User: The target is the PTS mannose/fructose/sorbose transporter subunit IIB.

Target sequence: MIQLVRIDDRLLHGQVAYSWKAELGYEAIVIVSNSAAEDNIRKAAIKMAKPDGVKLAIRNEEEAVALLKNSKLEALNVFVVVDSIQTADYVLRALDQKVKLNIGGIQKADNKEPLASFAYVTNDDKQMLRDLEADGFDIEFKLVPSDKPKKLTELDK

Starting minibinder: NDFEDENFSEEIRFQILLLMRGDRRFFEFLLRLDERDRERFLELAEEELEELRERGMSEERVERARRELRRIIREVDRQ

In silico complex, binder last:
Amino acid sequence: MIQLVRIDDRLLHGQVAYSWKAELGYEAIVIVSNSAAEDNIRKAAIKMAKPDGVKLAIRNEEEAVALLKNSKLEALNVFVVVDSIQTADYVLRALDQKVKLNIGGIQKADNKEPLASFAYVTNDDKQMLRDLEADGFDIEFKLVPSDKPKKLTELDK
Amino acid sequence: NDFEDENFSEEIRFQILLLMRGDRRFFEFLLRLDERDRERFLELAEEELEELRERGMSEERVERARRELRRIIREVDRQ
């Protein structure tokens, strides 16, 4: 079963992978990124971050949803990591069940404003998150497993 | 196959080839790693360099690659 969908624009790196393994008990990681799926340098870096004994898949959006709906994954604890709010929205809405969204890392960029010290977003991004909450998705802002989670309403003033 | 191969040898060897050619993509690869992952990469890369030596790469080329690898990792760590 899918345990969590996390947004992290660095996708996966070792310290995050290990800490979230302890929290979630995941047996498989599905990385969803249209750009990383075509980038052998990024794939190699993501492979370096994978904990031993964990299954890893790196896919574009459409292939990731197809994989996540496969009955082979139903028996596994699955951690999904995506690189953007847009990709998170696509994946979350395509799944047969509602999965919690964790906002982990979204870097500074042009036209983005901080919602948290680790999460920079556009006005369109904020509206997408509001729409997800209105549609019944649970969203938490939490960088590391030991943090207290925050809600969008606490951050979007 | 739905999942990535557990074996890293091809990936490590490719990164060593980039290193030996002075290809910028090696530096970009290291920048994507955190410190833990760079330490793990260094261990795997040292093992692969020794394998290359055992298979006939000159000791001079292996030692030059080792020095360059450590130099670049120190540079990345300062970023």
């Amino acid at each position: 079963m899918i345990q969590l969908v996390r947004i992290d624009d660095r996708l996966l790196h070792g310290q995050v992978a290990y800490s979230w393994k302890a929290e979630l008990g995941y047996e498989a990681i599905v990385i969803v990124s249209n750009s990383a799926a075509e980038d052998n340098i990024r794939k190699a870096a993501i492979k370096m971050a994978k904990p031993d004994g964990v299954k890893l898949a790196i896919r574009n959006e459409e292939e990731a949803v197809a994989l996540l709906k496969n009955s082979k994954l139903e028996a596994l604890n699955v951690f999904v990591v995506v690189d953007s709010i847009q990709t998170a929205d696509y994946v979350l809405r395509a799944l047969d069940q509602k999965v919690k969204l964790n906002i982990g890392g979204i870097q500074k960029a042009d036209n983005k404003e901080p919602l948290a010290s680790f999460a920079y977003v556009t006005n369109d991004d904020k509206q997408m998150l509001r729409d997800l909450e209105a549609d019944g998705f649970d969203i938490e802002f939490k960088l590391v497993p030991s943090d207290k989670p925050k809600k969008l309403t606490e951050l979007d003033k | 196959n739905d999942f990535e191969d557990e074996n890293f040898s091809e990936e490590i060897r490719f990164q060593i080839l980039l290193l030996m050619r002075g290809d910028r993509r090696f530096f970009e690869f290291l920048l994507r790693l955190d410190e833990r992952d760079r330490e793990r990469f260094l261990e795997l890369a040292e093992e692969e360099l020794e394998e290359l030596r055992e298979r006939g790469m000159s000791e001079e080329r292996v030692e030059r690659a080792r020095r360059e690898l450590r130099r670049i990792i120190r540079e990345v760590d300062r970023q």

Reply: All structures and binding effects discussed here are computed predictions rather than laboratory measurements.

User: Describe how the F29E mutant binds compared with the parent sequence, meaning the best design so far.

Reply: It is predicted to bind far more weakly. In the binder's second helix, Phe29 rests against the target's Ile41, Ala44, Ala45 and Met48. The mutant has no reliable placement, probably because a charged carboxylate suits this nonpolar patch poorly. Phe29 stays.

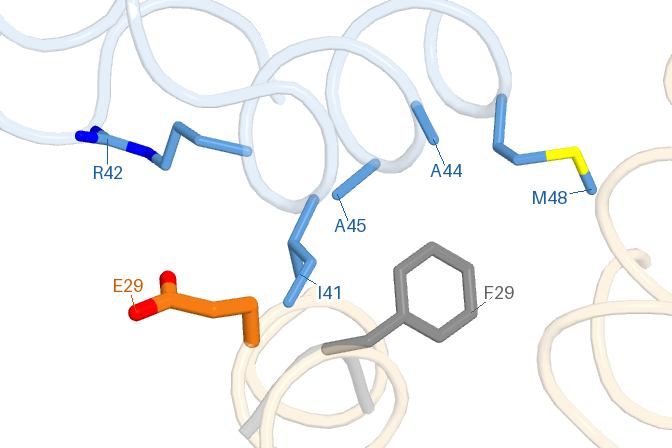
F29E, with the old side chain gray, the new one orange, and target residues including Ile41, Ala45 and Met48 blue. In every panel, a dashed line is a polar contact in that particular model; the description keeps to bonds found in a majority of the models.

User: Is D2L/F41L an upgrade?

Reply: No, a predicted downgrade. In the binder's opening loop, Leu2 keeps the contacts with target Arg59 and Leu67 and adds Lys72. In its third helix, Leu41 still meets target Met48. However, binder Phe3 loses target Ala57, and binder Asn7 loses its hydrogen bond to target Lys47. Either edit could be responsible, and neither is kept.

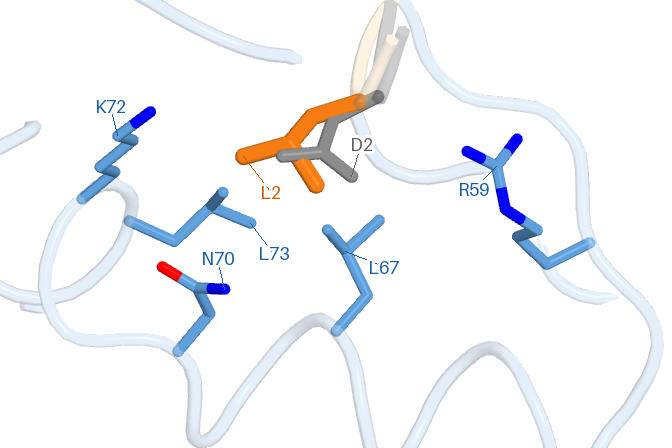
D2L beside target Arg59, Leu67 and Lys72.

User: Tell me whether the D2N/R40Y mutant gains or loses affinity.

Reply: It loses predicted affinity, so the parent sequence stands. Binder Asn2 holds target Arg59 but gives up Leu67. In the third helix, Tyr40 still touches target Met48 but lacks arginine's hydrogen bond to that residue's backbone and its salt bridge to target Asp52. Those polar links may matter, though the edits are not separated.

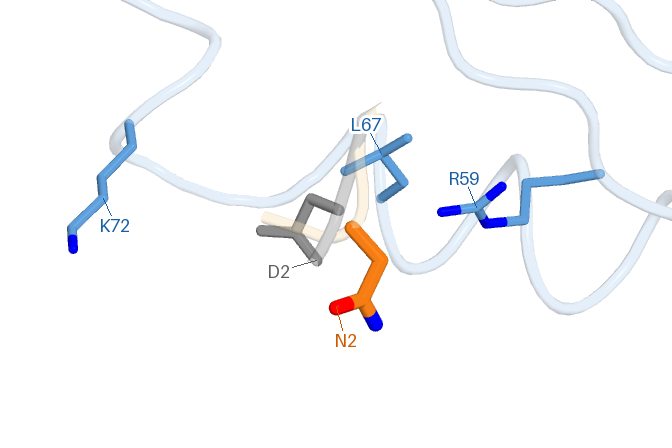
D2N near target Arg59, Leu67 and Lys72.

User: Is Q15I/D37M harmful or helpful?

Reply: Neither, apparently: modelled binding is about the same, and the pair is dropped. Binder position 15, in the first helix, only grazes the target either way. In the third helix, Met37 keeps aspartate's contacts with target Met48 and Ala49. Hydrogen bonds from binder positions 34 and 37 to the target backbone disappear, perhaps offset by new contacts such as binder Leu18 against target Ile41.

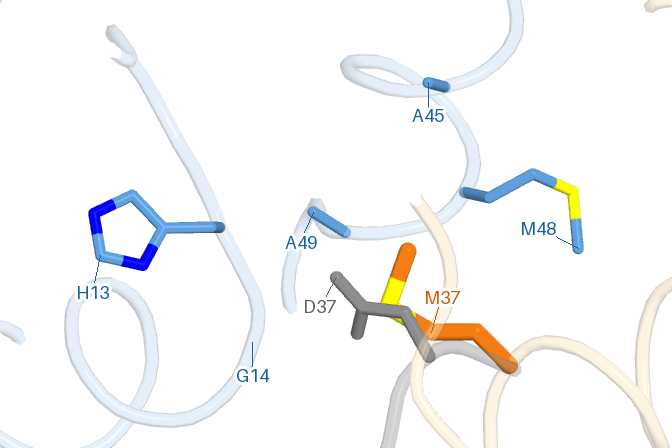
D37M with target Gly14, Met48 and Ala49.

User: How does the D34H mutant bind compared with the parent sequence?

Reply: Far more weakly, by prediction. Binder Asp34, in the loop before the third helix, hydrogen-bonds to the backbone of target Gly14 and Gln15. A small carboxylate suits backbone amides, and a bulkier, mostly neutral ring plausibly does not. The mutant's position is uncertain, and Asp34 remains.

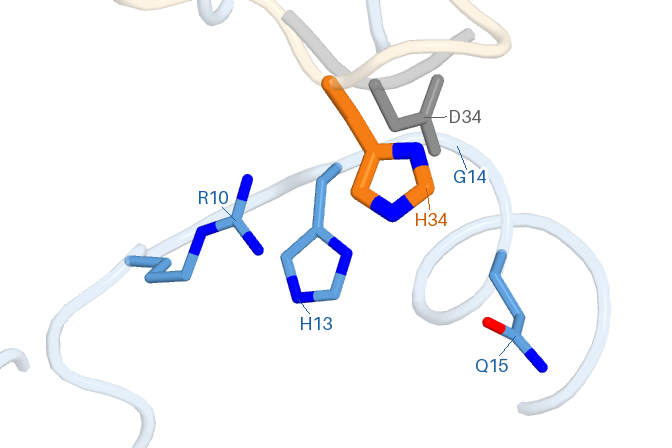
D34H beside target His13, Gly14 and Gln15.

User: Is D37I an upgrade?

Reply: No, a computed downgrade, and it is discarded. Binder Asp37 bonds to the backbone of target Gly14 and touches Met48 and Ala49, while the mutant gives no trustworthy arrangement. Since methionine is tolerated here alongside Q15I, isoleucine's branching near the helix backbone may matter more than the lost charge.

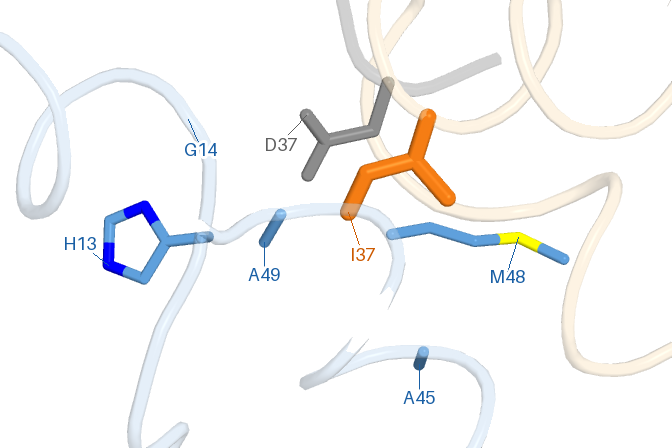
D37I near target Gly14, Met48 and Ala49.

User: Does the Q15T/D34A mutant gain or lose affinity?

Reply: It is expected to lose a great deal, and neither edit carries forward. Its contacts cannot be read reliably, but alanine cannot reproduce binder Asp34's side-chain hydrogen bonds. Binder Gln15 hardly reaches target Ile41 and Ala44, making D34A the likelier cause, though unproven.

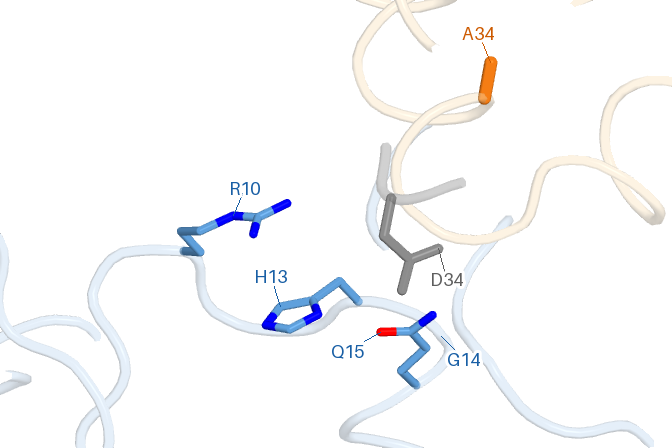
D34A, overlaid on the parent's pose, with target His13, Gly14 and Gln15.

User: Is F3L harmful or helpful?

Reply: Harmful, according to the prediction. Phe3, in the binder's opening loop, lies along the target strand at Lys55, Leu56 and Ala57. Leucine yields no dependable complex and may cover that strand less well than a broad ring. Phe3 is retained.

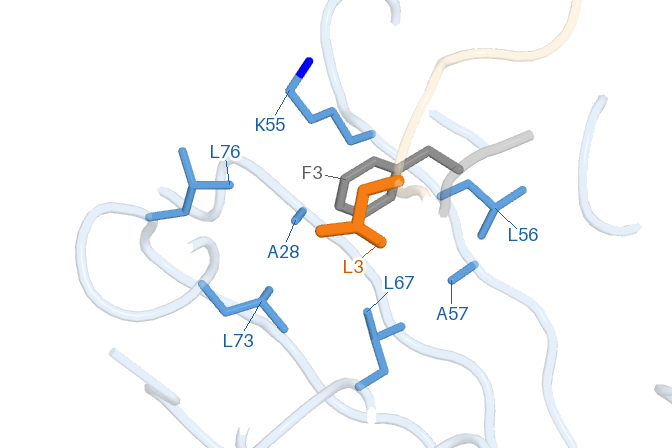
F3L beside target Lys55, Leu56 and Ala57.

User: Describe how the D2E/F3L mutant binds compared with the parent sequence.

Reply: It is modelled as binding more weakly and is set aside. With its placement unsettled, it is unclear whether binder Glu2 keeps aspartate's contacts with target Arg59 and Leu67. The longer acid evidently does not rescue F3L.

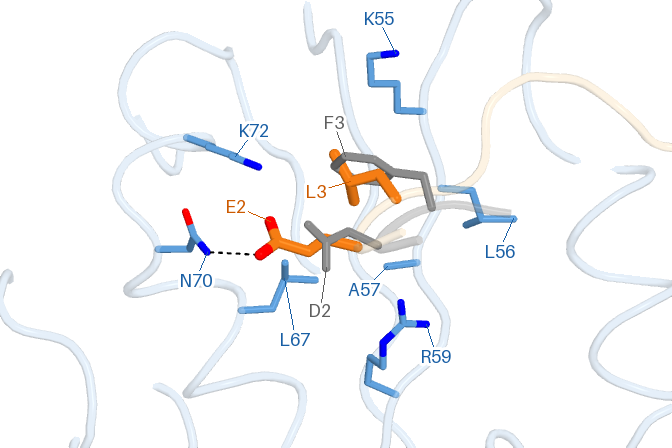
D2E/F3L with target Lys55, Leu56, Arg59 and Leu67.

User: Is D34Q an upgrade?

Reply: No, a large predicted downgrade, leaving the parent sequence unchanged. Glutamine can form hydrogen bonds, yet no convincing bound structure emerges. Together with the histidine and alanine mutants, this suggests that the backbone at target Gly14 and Gln15 prefers a short, negatively charged partner.

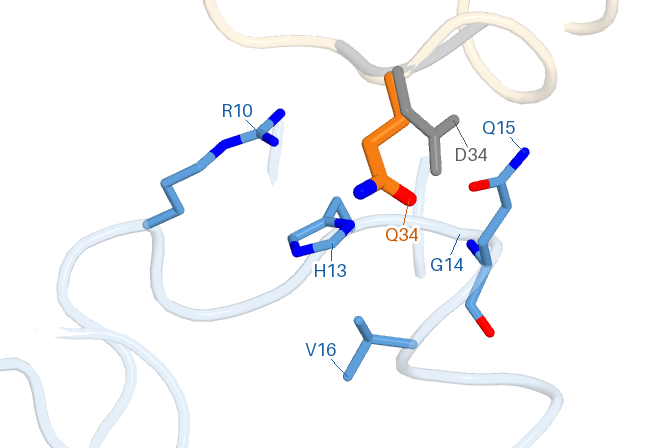
D34Q, superimposed on the parent's pose, near target Arg10, Gly14 and Gln15.

User: Tell me whether the E11M mutant gains or loses affinity.

Reply: It gains greatly in predicted affinity and becomes the parent sequence. Glu11, in the binder's first helix, forms a salt bridge with target Lys47. Methionine instead reaches target Ala44 and Met48, and binder Asp34 gains a hydrogen bond to target His13. Covering more of the nonpolar patch seems to outweigh losing the salt bridge and hydrogen bonds to target Lys47 and Tyr18.

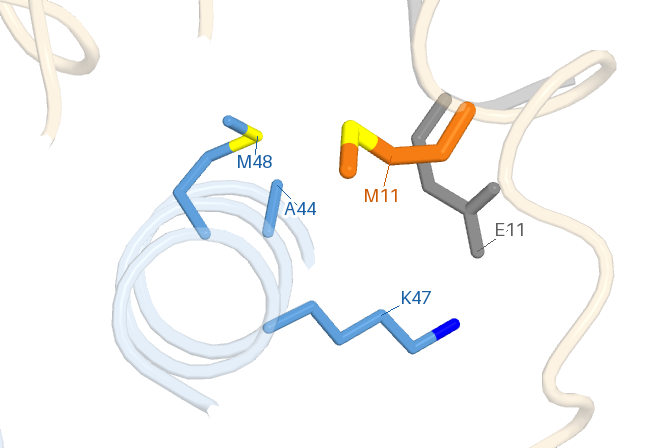
E11M beside target Ala44, Lys47 and Met48.

User: Is R32Y harmful or helpful?

Reply: Helpful, the prediction suggests, and it joins E11M in the parent sequence. Arg32, in the binder's second helix, touches target Arg42 and Ala45, putting two positive charges close together. Tyrosine keeps both contacts and adds target Ile41, probably relieving repulsion while extending the packing.

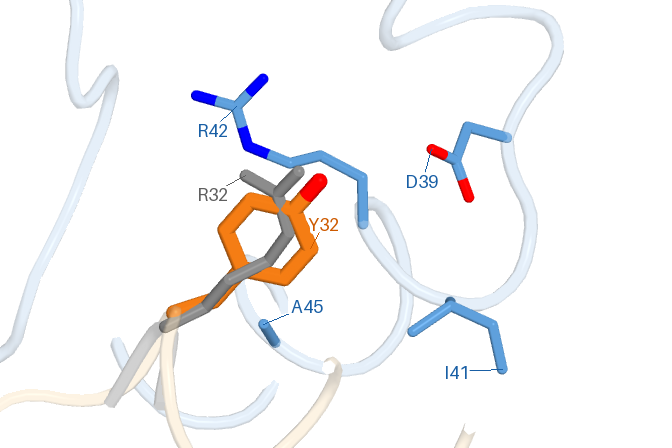
R32Y with target Ile41, Arg42 and Ala45.

User: How does the E28R mutant bind compared with the parent sequence?

Reply: Its computed binding is far weaker, so Glu28 stays. Either side chain at this second-helix position merely brushes target Ile41, which does not explain the drop. Elsewhere, binder Met11 loses target Ala44 and Met48, and binder Glu6 loses its salt bridge to target Lys50, so the effect may be indirect.

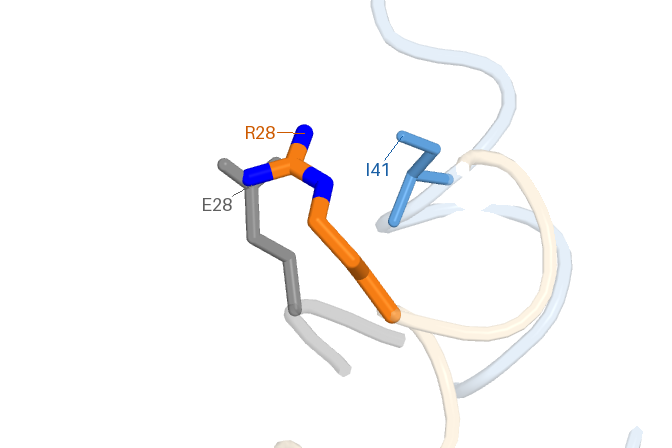
E28R near target Ile41.

User: Is F8Y/L33M an upgrade?

Reply: Yes, a predicted upgrade, and both edits enter the parent sequence. In the binder's first helix, Tyr8 preserves the ring's contacts with target Lys47 and Met48 and adds a hydrogen bond to the Lys47 backbone. Binder loop residue Met33 meets target Ala45 and Met48, as leucine does. The new hydroxyl is a plausible reason, but neither edit can be credited alone.

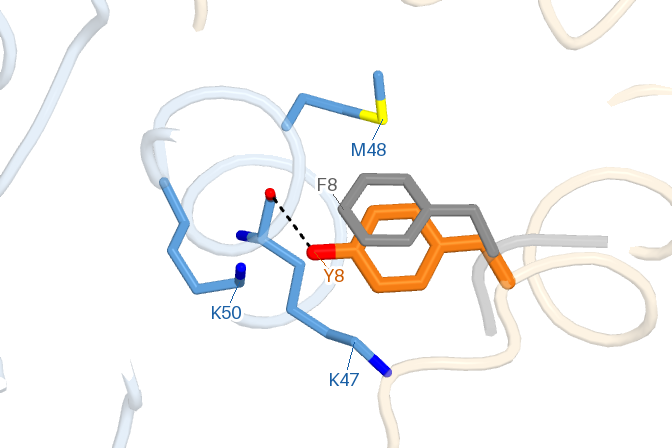
F8Y beside target Lys47, Met48 and Lys50.

User: Does the F29I mutant gain or lose affinity?

Reply: It loses heavily in the prediction, and Phe29 is kept. Binder Ile29 retains target Ala44 and Ala45 and picks up Ile41, but both it and binder Arg40 lack the parent's packing against target Met48. Hydrophobicity alone appears insufficient without the ring's reach and shape.

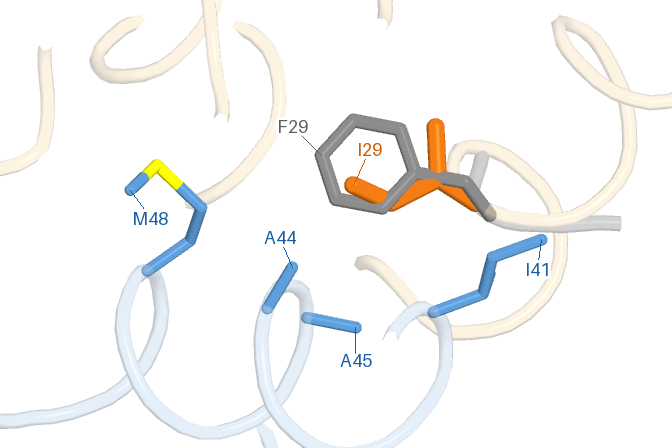
F29I with target Ile41, Ala44, Ala45 and Met48.

User: Is Y32L/I72R harmful or helpful?

Reply: Neither, apparently: expected affinity is about level, and the pair is not adopted. Binder Leu32 touches target Ile41, Arg42 and Ala45 just as tyrosine does, suggesting that a ring is optional there. Position 72, in the binder's fourth helix, makes no consistent target contact with either side chain.

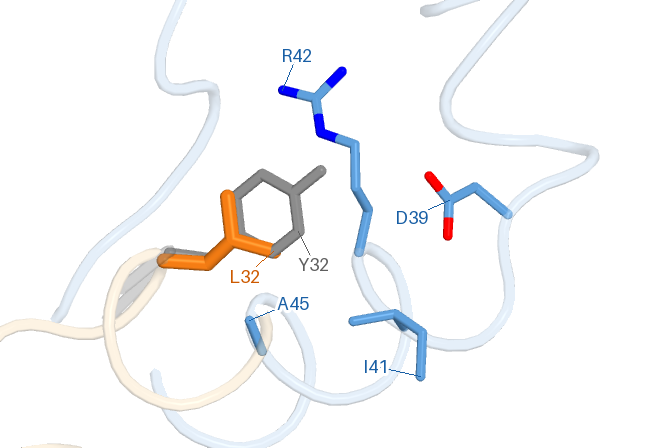
Y32L near target Ile41, Arg42 and Ala45.

User: Which design is best overall?

Reply: The one carrying F8Y/E11M/R32Y/L33M. It is predicted to bind far better than the start, with a confidently modelled interface.

Final sequence: NDFEDENYSEMIRFQILLLMRGDRRFFEFLLYMDERDRERFLELAEEELEELRERGMSEERVERARRELRRIIREVDRQ

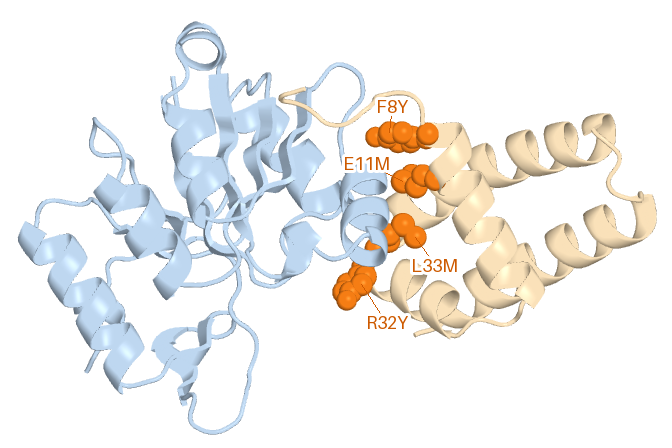
The whole final complex, with the target pale blue, the binder pale orange, and side chains that differ from the start as orange spheres.

User: What does this target want from a binder?

Reply: The predictions favor nonpolar cover over the target helix bearing Ile41, Ala44, Ala45 and Met48. On the binder, that means phenylalanine at 29, methionine at 11, and an uncharged packing residue such as tyrosine or leucine at 32, supported by the Tyr8 and Met33 pair, Phe41 and Leu44.

Around that core, they favor binder Asp34 against the backbone of target Gly14 and Gln15, binder Phe3 along the target strand, and probably binder Arg40 facing target Asp52. They argue against replacing the binder's Phe29 or Asp34, shrinking its Phe3 to leucine, or placing isoleucine at 37 or arginine at 28 or 32.